Minibinder design against a LysR substrate-binding domain-containing protein

The target is a LysR substrate-binding domain-containing protein from an unclassified Roseateles, and the sequence used may be a single domain of it.

Target sequence: MFPSARRRGVIRRWVASRLGLRLLAKPAPSRHNALAYIAGHHGLAAKGLIEAIPDSGGLEALCLQALGLGLRSRVVRLEAGSLNRLQLPCLVQHEQLGWMPLVAVHEAHVTVQHPLQGRVSLPRDAWAMAFMGLALEFRPAP

The site combines strand residues (V75, R77, Q93, L134), helical residues (L59, E60, M129) and loops carrying L78, E79, E95, Q96 and M132. The binder is a helical protein of 65 residues.

Starting design: GPTREEIKRQIQGFLSSVDYRDPGAEAEGERLLRLLEDNEAKFTPDAFNQYEEALLFVIRQARRR

In silico complex, binder last:
């Protein structure tokens, strides 16, 4: 965040805070982007994404937010060595960055929708150090 | 005292594998929450909040069983 002595300093960050551009604007909350990705995968993106979904609240709140988009969720507890068990795409909890979509699991890497970097592949070892042991699997609600 | 990595390993192991229906699950979750709280300075605020919320979730699940 850039300090500003003037109200125009806050406005001068306007591109960073209002447009959602990763280079010039404050991004949408990472939970919003994560749920948008999952909802889009299931064809459910249109109605539930008009308002930004905040990063606030714990796992129960996240499940309710997903349900509001038409997604039923299931909490899965697993070690990082068992990520291949997960139904993909799902959400996985990073100790620092919070919940993000897990898109693919390979022998040496995982592919995620990273809240800051977008779609990236990370070494399994690096992910394992930050993975909290919790995932959410989704399906369309009845 | 314990290192941040030792604390993380204990919490991650608990979160990933505990059967919350076991009679000791609530007590172990509460022990880990106290361990986390006693060592708050070793974590960034974001990491502390992530672990705290996850532990509270599991503790609440254990109490419901």
């Amino acid at each position: 965040m850039f300090p500003s002595a003037r109200r125009r300093g806050v406005i001068r960050r306007w591109v960073a805070s209002r447009l959602g551009l990763r280079l010039l604007a404050k991004p949408a909350p990472s939970r919003h982007n994560a749920l948008a990705y999952i909802a889009g995968h299931h064809g459910l993106a249109a109605k539930g994404l008009i308002e930004a979904i905040p990063d606030s609240g714990g796992l129960e709140a996240l499940c309710l937010q997903a349900l509001g988009l038409g997604l039923r969720s299931r909490v899965v507890r697993l070690e990082a060595g068992s990520l291949n068990r997960l139904q993909l795409p799902c959400l996985v909890q990073h100790e620092q960055l919070g919940w993000m979509p897990l898109v693919a699991v390979h022998e040496a890497h995982v592919t995620v929708q990273h809240p800051l970097q977008g779609r990236v592949s990370l070494p399994r070892d690096a992910w394992a150090m930050a993975f909290m042991g919790l995932a959410l699997e989704f399906r369309p609600a009845p | 005292g314990p290192t941040r990595e030792e604390i993380k390993r204990q919490i991650q192991g608990f979160l990933s594998s505990v059967d919350y229906r076991d009679p000791g699950a609530e007590a172990e979750g509460e022990r880990l929450l106290r361990l986390l709280e006693d060592n708050e300075a070793k974590f960034t605020p974001d990491a502390f909040n992530q672990y705290e919320e996850a532990l509270l979730f599991v503790i609440r699940q254990a109490r419901r069983r």

It meets the target through helix 1, helix 3 and residues in its loops. All structures and binding effects here are computational predictions, with no experimental measurement behind them. Each variant is built on and compared with the parent sequence, meaning the best design up to that point. Mutations always refer to the binder.

1. Q12→L + Y20→Q gives a large predicted loss. In the parent sequence, Q12 in helix 1 hydrogen-bonds to the backbone of target M129, and loop residue Y20 rests against target R77. Leucine cannot form that bond, and glutamine offers no ring for the arginine to lie on. The variant cannot be placed reliably on the target, and either mutation could be responsible.

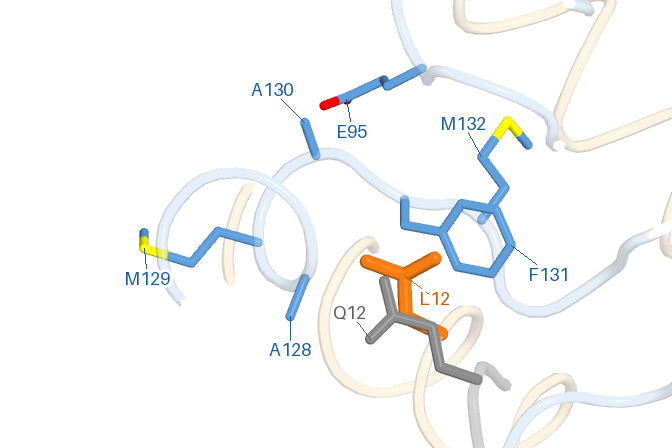
Q12→L near target M129, F131 and M132, with the old side chain in gray, the new one in orange and target residues in blue. Here and below, any dashes link polar atoms that lie close in one sampled model; the text follows the consensus of the predictions, so the two can differ.

2. K8→R + Q12→L + R64→E underperforms badly in silico. Binder K8 in helix 1 normally forms a salt bridge with target E95 and, like Q12, bonds to the target's M129 backbone. Binder R64 in helix 3 pairs with target E60, so glutamate there would turn attraction into repulsion. No dependable binding mode emerges, and the three effects cannot be separated.

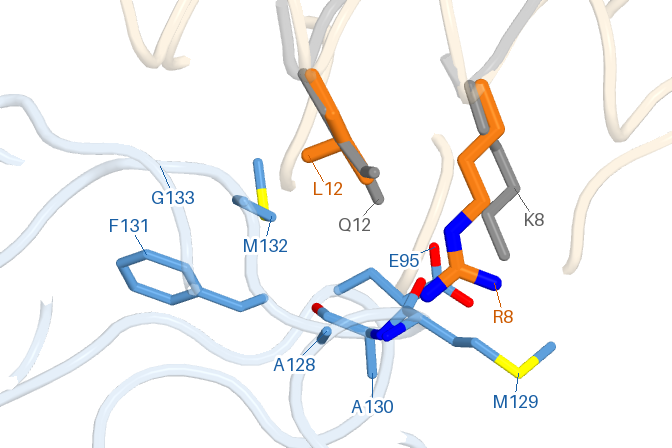
K8→R and Q12→L overlaid on the parent pose, near target E95, M129 and M132.

3. E40→R leaves predicted binding essentially unchanged. Neither side chain at this helix 2 position keeps up a contact with the target, which probably explains why a charge reversal is tolerated. The parent sequence stays.

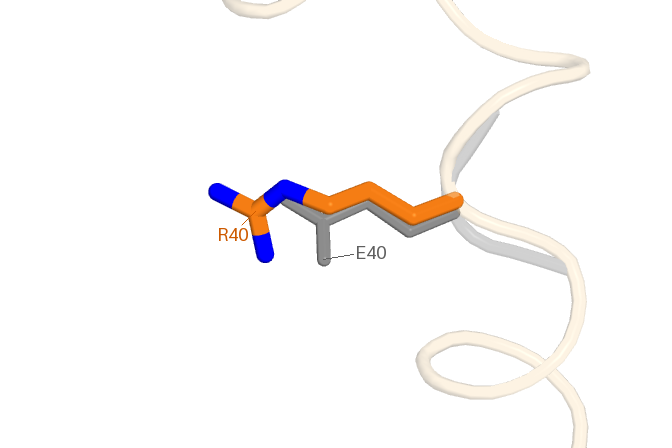
E40→R, with no target residue close enough to draw.

4. T3→S + T44→H outperforms the parent sequence in silico. Both are loop positions, and residue 3 has no lasting target contact before or after. T44 hydrogen-bonds to target Q96, whereas H44 packs against it, perhaps because a flat ring covers the glutamine well. That makes position 44 the likelier source of the gain, though it is not tested alone. Both mutations are carried forward.

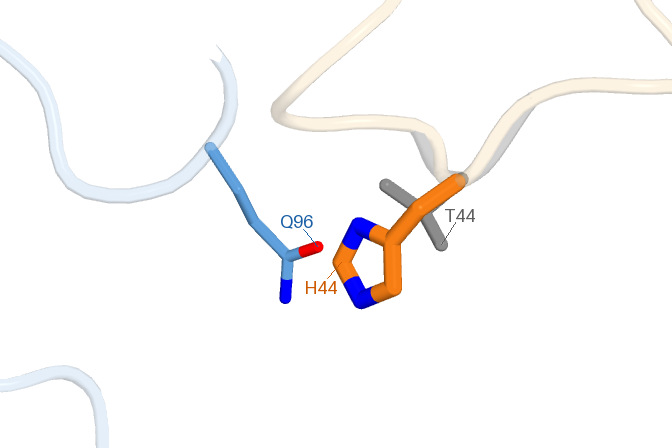
T44→H beside target Q96, with the old binder overlaid on the new pose.

5. E37→V + A54→L + F57→M is predicted to diminish binding sharply. Binder E37 in helix 2 does not engage the target. In helix 3, A54 grazes target Q93, M132 and L134, while F57 sits against target L59 and E60. Leucine may crowd the first spot and methionine may cover the second less well than a ring, but the model yields no trustworthy complex in which to check.

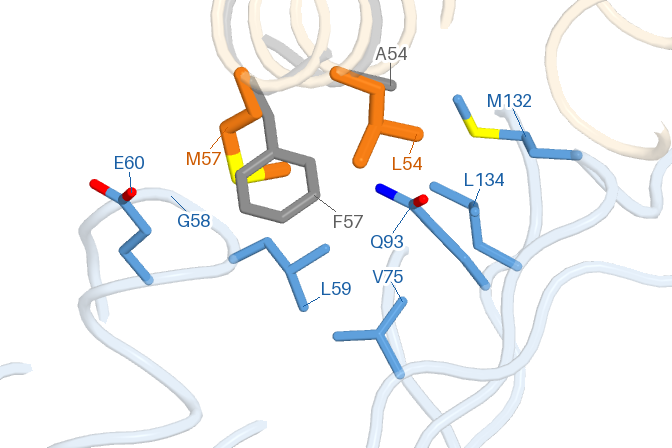
A54→L and F57→M overlaid on the parent pose, near target L59, E60, Q93, M132 and L134.

6. With K8→Y, the predicted loss is large. The lysine lies along target E95, pairs with its charge and hydrogen-bonds to the backbone of target M129. Tyrosine is bulky and neutral, and the variant has no convincing pose. As the sole mutation, it suggests that this acidic spot needs a flexible, positive partner.

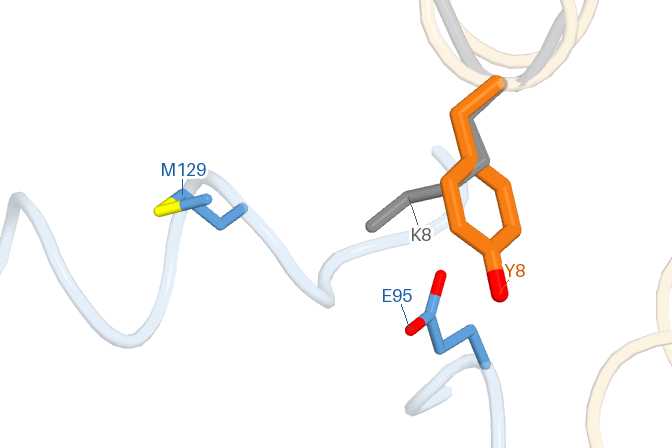
K8→Y overlaid on the parent pose, near target E95 and M129.

7. A47→G falls far below the parent sequence in silico. Alanine and glycine both just brush target E95 and Q96, and binder Q50 even gains packing against Q96, so the contacts do not explain the result. Glycine is a poor helix former and may loosen helix 3.

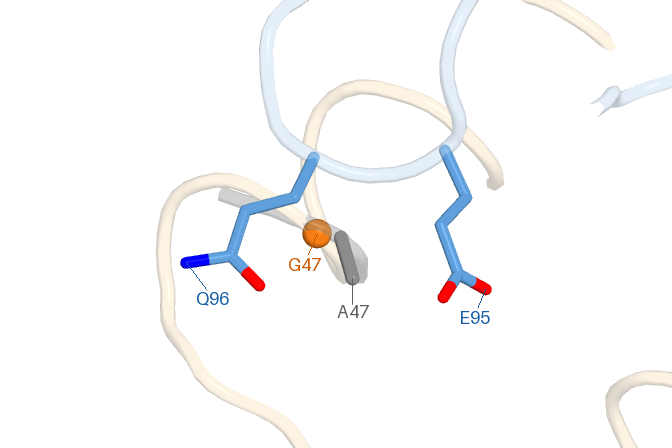
A47→G beside target E95 and Q96.

8. E53→I brings a steep predicted loss. Binder E53 in helix 3 makes only glancing contact with target G58, too little to account for the drop, and the variant's placement is uncertain. A branched hydrophobic side chain may fit this position poorly, or the charge may matter in a way the contacts miss.

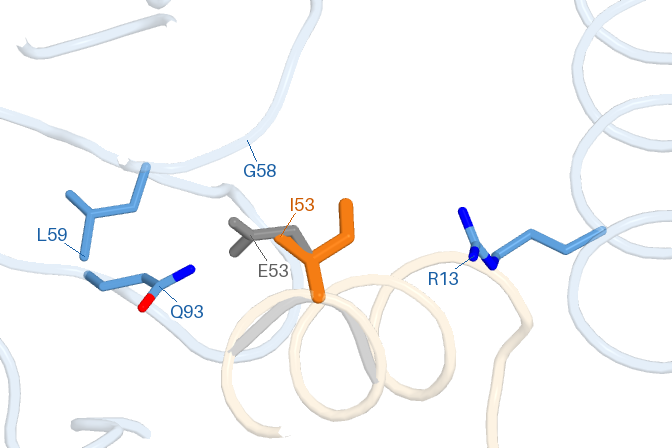
E53→I overlaid on the parent pose, near target R13, G58, L59 and Q93.

9. Q50→N + Y51→H + A54→S is predicted to boost binding. All three lie in helix 3. Q50 hydrogen-bonds to target Q93 and packs against target E95 and M132, while the shorter N50 bonds to the backbone of target E95 and Q96. S54 takes over the bond to Q93, which alanine's side chain cannot make. H51 keeps the tyrosine's packing on E95 and M132 but loses its hydrogen bond to E95. Elsewhere, binder Q12 now packs against target M132, A47 against target E95, and L15 forms a backbone hydrogen bond with target R77. Shorter side chains at 50 and 51 may let the binder settle more snugly. The credit belongs to the set, which enters the parent sequence.

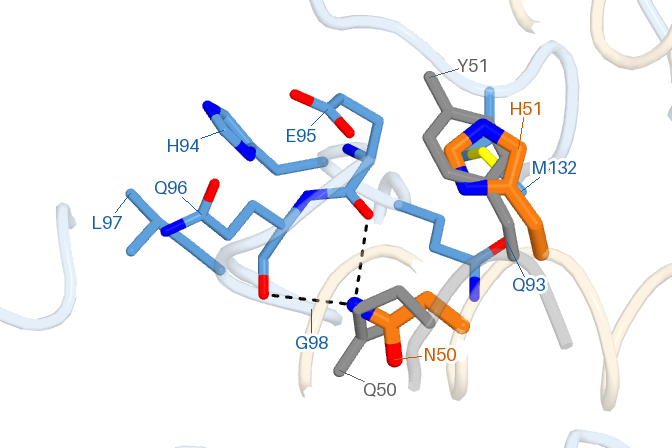
Q50→N and Y51→H near target Q93, E95, Q96 and M132.

10. F57→W performs about the same in silico. Tryptophan covers target L59, E60 and V75, just as phenylalanine does. This patch seems to accept either aromatic side chain without rewarding the larger one, and F57 is retained.

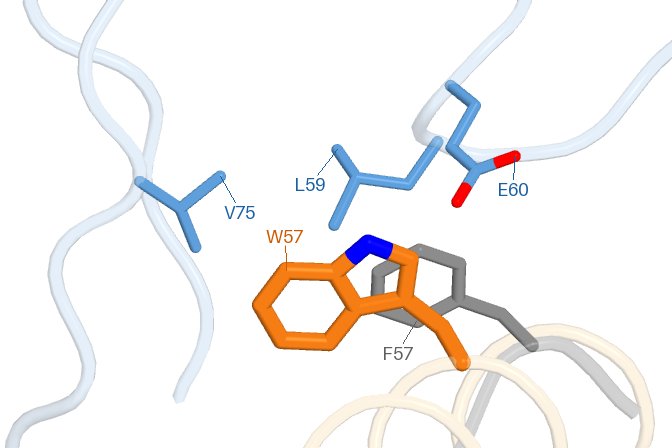
F57→W against target L59, E60 and V75.

11. S17→Q + H44→L underperforms in silico. Binder S17 in helix 1 only skims target R77, whereas Q17 reaches target E79, packing and hydrogen-bonding there. L44 still lies against target Q96. The added contacts do not explain a loss; one possibility is that the polar Q96 suits histidine better than leucine. Neither mutation is kept.

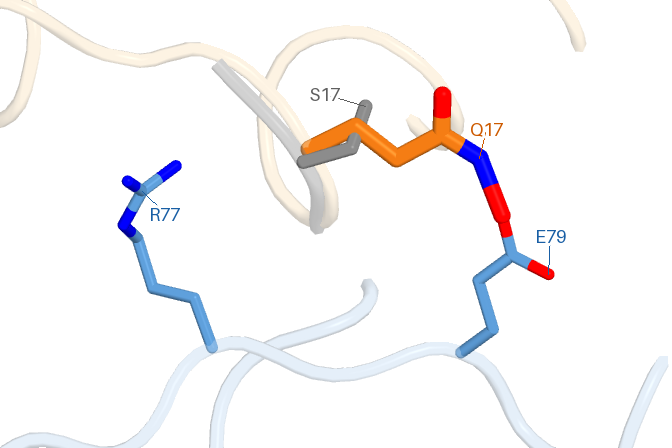
S17→Q near target R77 and E79.

12. For Q12→L + R60→I, predicted binding drops heavily. Binder Q12 rests on target M132 in the parent sequence, and R60 in helix 3 forms a salt bridge with target E60. Isoleucine cannot replace that charge pair, and no reliable pose is found. Q12→L recurs in variants that fare badly, but always with other mutations, so its own cost remains uncertain.

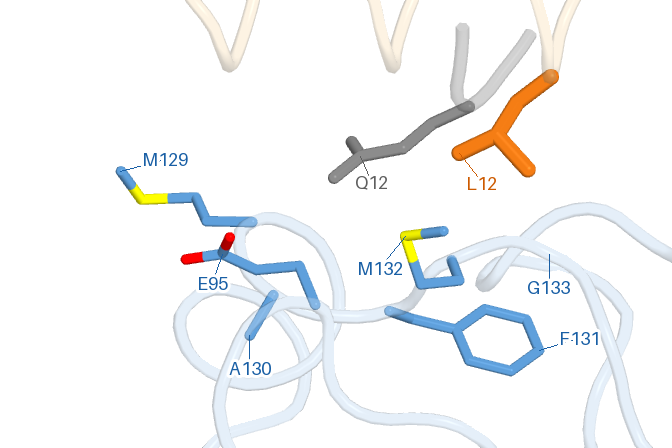
Q12→L overlaid on the parent pose, near target M129, F131 and M132.

13. Q12→P + H44→N + A47→N is predicted to diminish binding greatly. The original residues all supply packing: Q12 against target M132, H44 against target Q96, and A47 against target E95 and Q96. Proline within helix 1 probably distorts the backbone, and asparagine is less favorable than alanine in helix 3. With the complex unresolved, the blame cannot be divided.

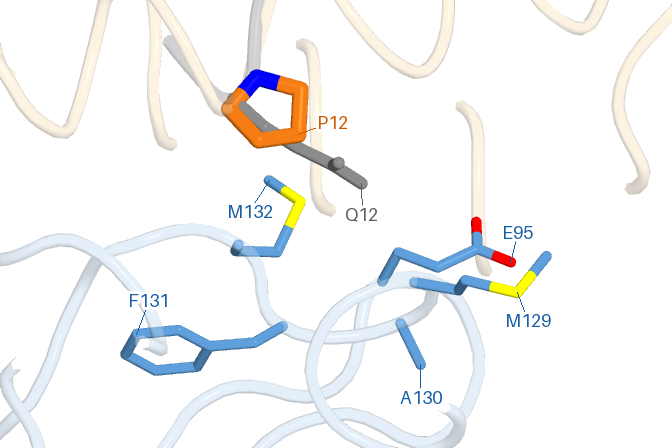
Q12→P overlaid on the parent pose, near target M129, F131 and M132.

14. S16→H + N50→V produces a major predicted loss. Binder S16, in helix 1, tucks against target L78 and E79, where a ring may not fit. Valine lacks the amide that N50 uses to bond to the backbone of target E95 and Q96. Either could explain why the variant finds no well-defined position.

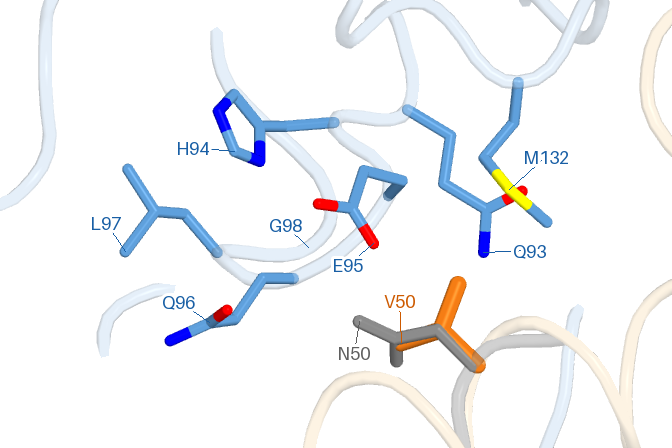
N50→V overlaid on the parent pose, near target Q93, E95 and Q96.

15. Y20→L + D46→P + F57→W underperforms by a wide margin in silico. Binder Y20 both packs against target R77 and hydrogen-bonds to it, and leucine has neither its ring nor its hydroxyl. Binder D46 lightly touches target E95 and Q96, and proline could alter helix 3 there. The variant has no credible pose. Since F57→W alone makes little difference, suspicion falls on the other two mutations.

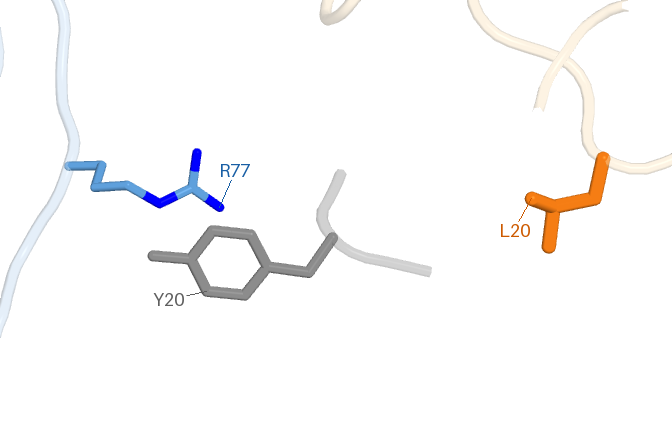
Y20→L overlaid on the parent pose, near target R77.

16. Y20→R + R64→S shows a predicted loss. Binder R20 gives up the tyrosine's hold on target R77, plausibly because the like charges repel, and S64 loses the salt bridge to target E60. The backbone hydrogen bond from binder V18 to R77 also disappears. A new backbone bond between binder S16 and target L78 apparently does not compensate.

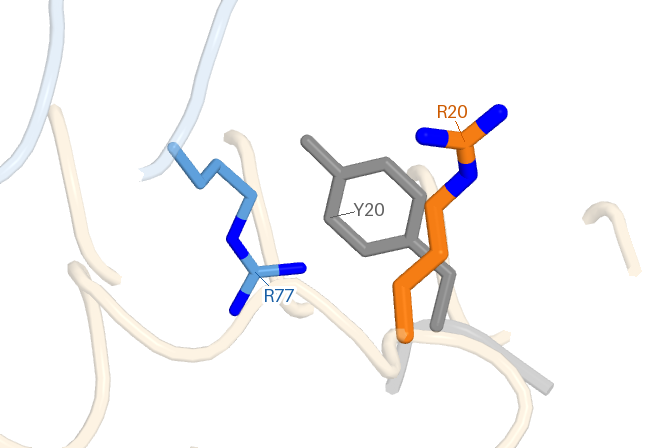
Y20→R near target R77.

17. S16→K is predicted to diminish binding severely. Serine packs against target L78 and E79. Lysine forms a salt bridge with E79 and packs against it and target G133, but leaves L78. Together with the histidine in variant 14, this suggests that a small side chain fits best here, and that a new charge pair cannot make up for a poorer fit.

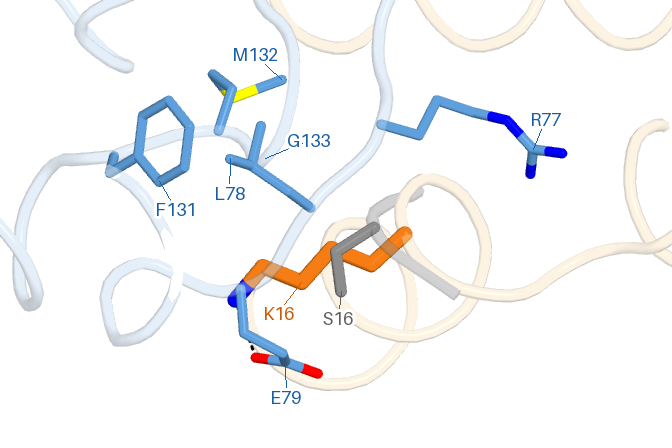
S16→K near target L78, E79 and G133.

18. L15→I delivers a predicted gain. This helix 1 residue keeps its backbone hydrogen bond to target R77 and now also packs against target M132, G133 and L134. Binder S54 gains packing on M132, while A47 loses its packing on target E95. The two side chains are isomers, so the benefit probably comes from shape, with isoleucine fitting this nonpolar stretch better. The mutation is kept.

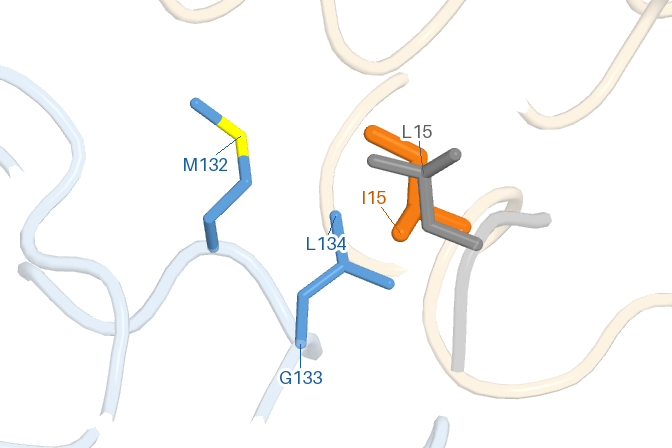
L15→I against target M132, G133 and L134.

Variant 18 is the best design overall, carrying T3→S + L15→I + T44→H + Q50→N + Y51→H + A54→S. It far outperforms the starting design in silico, and its interface is modelled with confidence.

Final design: GPSREEIKRQIQGFISSVDYRDPGAEAEGERLLRLLEDNEAKFHPDAFNNHEESLLFVIRQARRR

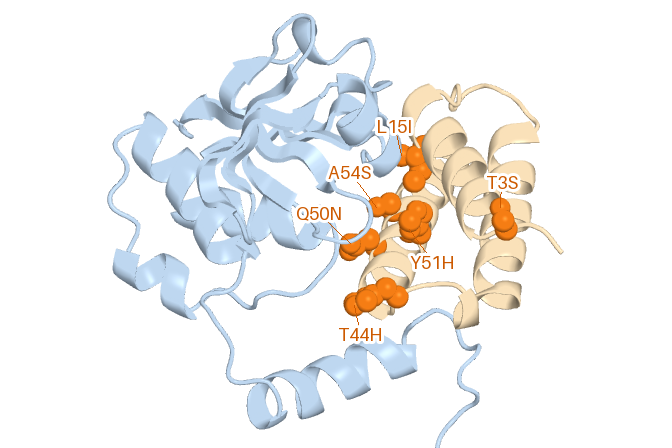
The final complex, with the target in pale blue, the binder in pale orange and side chains that differ from the start as orange spheres.

The predictions favor a binder that covers the target's M132 region and matches the polar groups around it. In helix 1, that means lysine at 8 for target E95, isoleucine at 15 for target M132 to L134, and a small residue at 16 beside target L78 and E79. Binder Q12 packs against target F131 and M132 in the final model. Target R77 is held by backbone bonds from binder I15 and V18 and by the ring and hydrogen bond of Y20.

On the helix 3 side, the predictions favor N50, H51 and S54 as a set facing target Q93, E95, Q96 and M132, with the nearby H44 and A47 against Q96. Binder N49 also hydrogen-bonds to target R12 in the final model. An aromatic residue at 57 suits target L59 and V75, and arginine at 60 supplies the charge partner for target E60.

The clearest mutations to avoid, each a large predicted loss by itself, are K8→Y, S16→K, A47→G and E53→I. Replacing binder Q12, Y20, R60 or R64, or putting proline in a helix, also looks unfavorable, though that evidence comes only from combined mutations.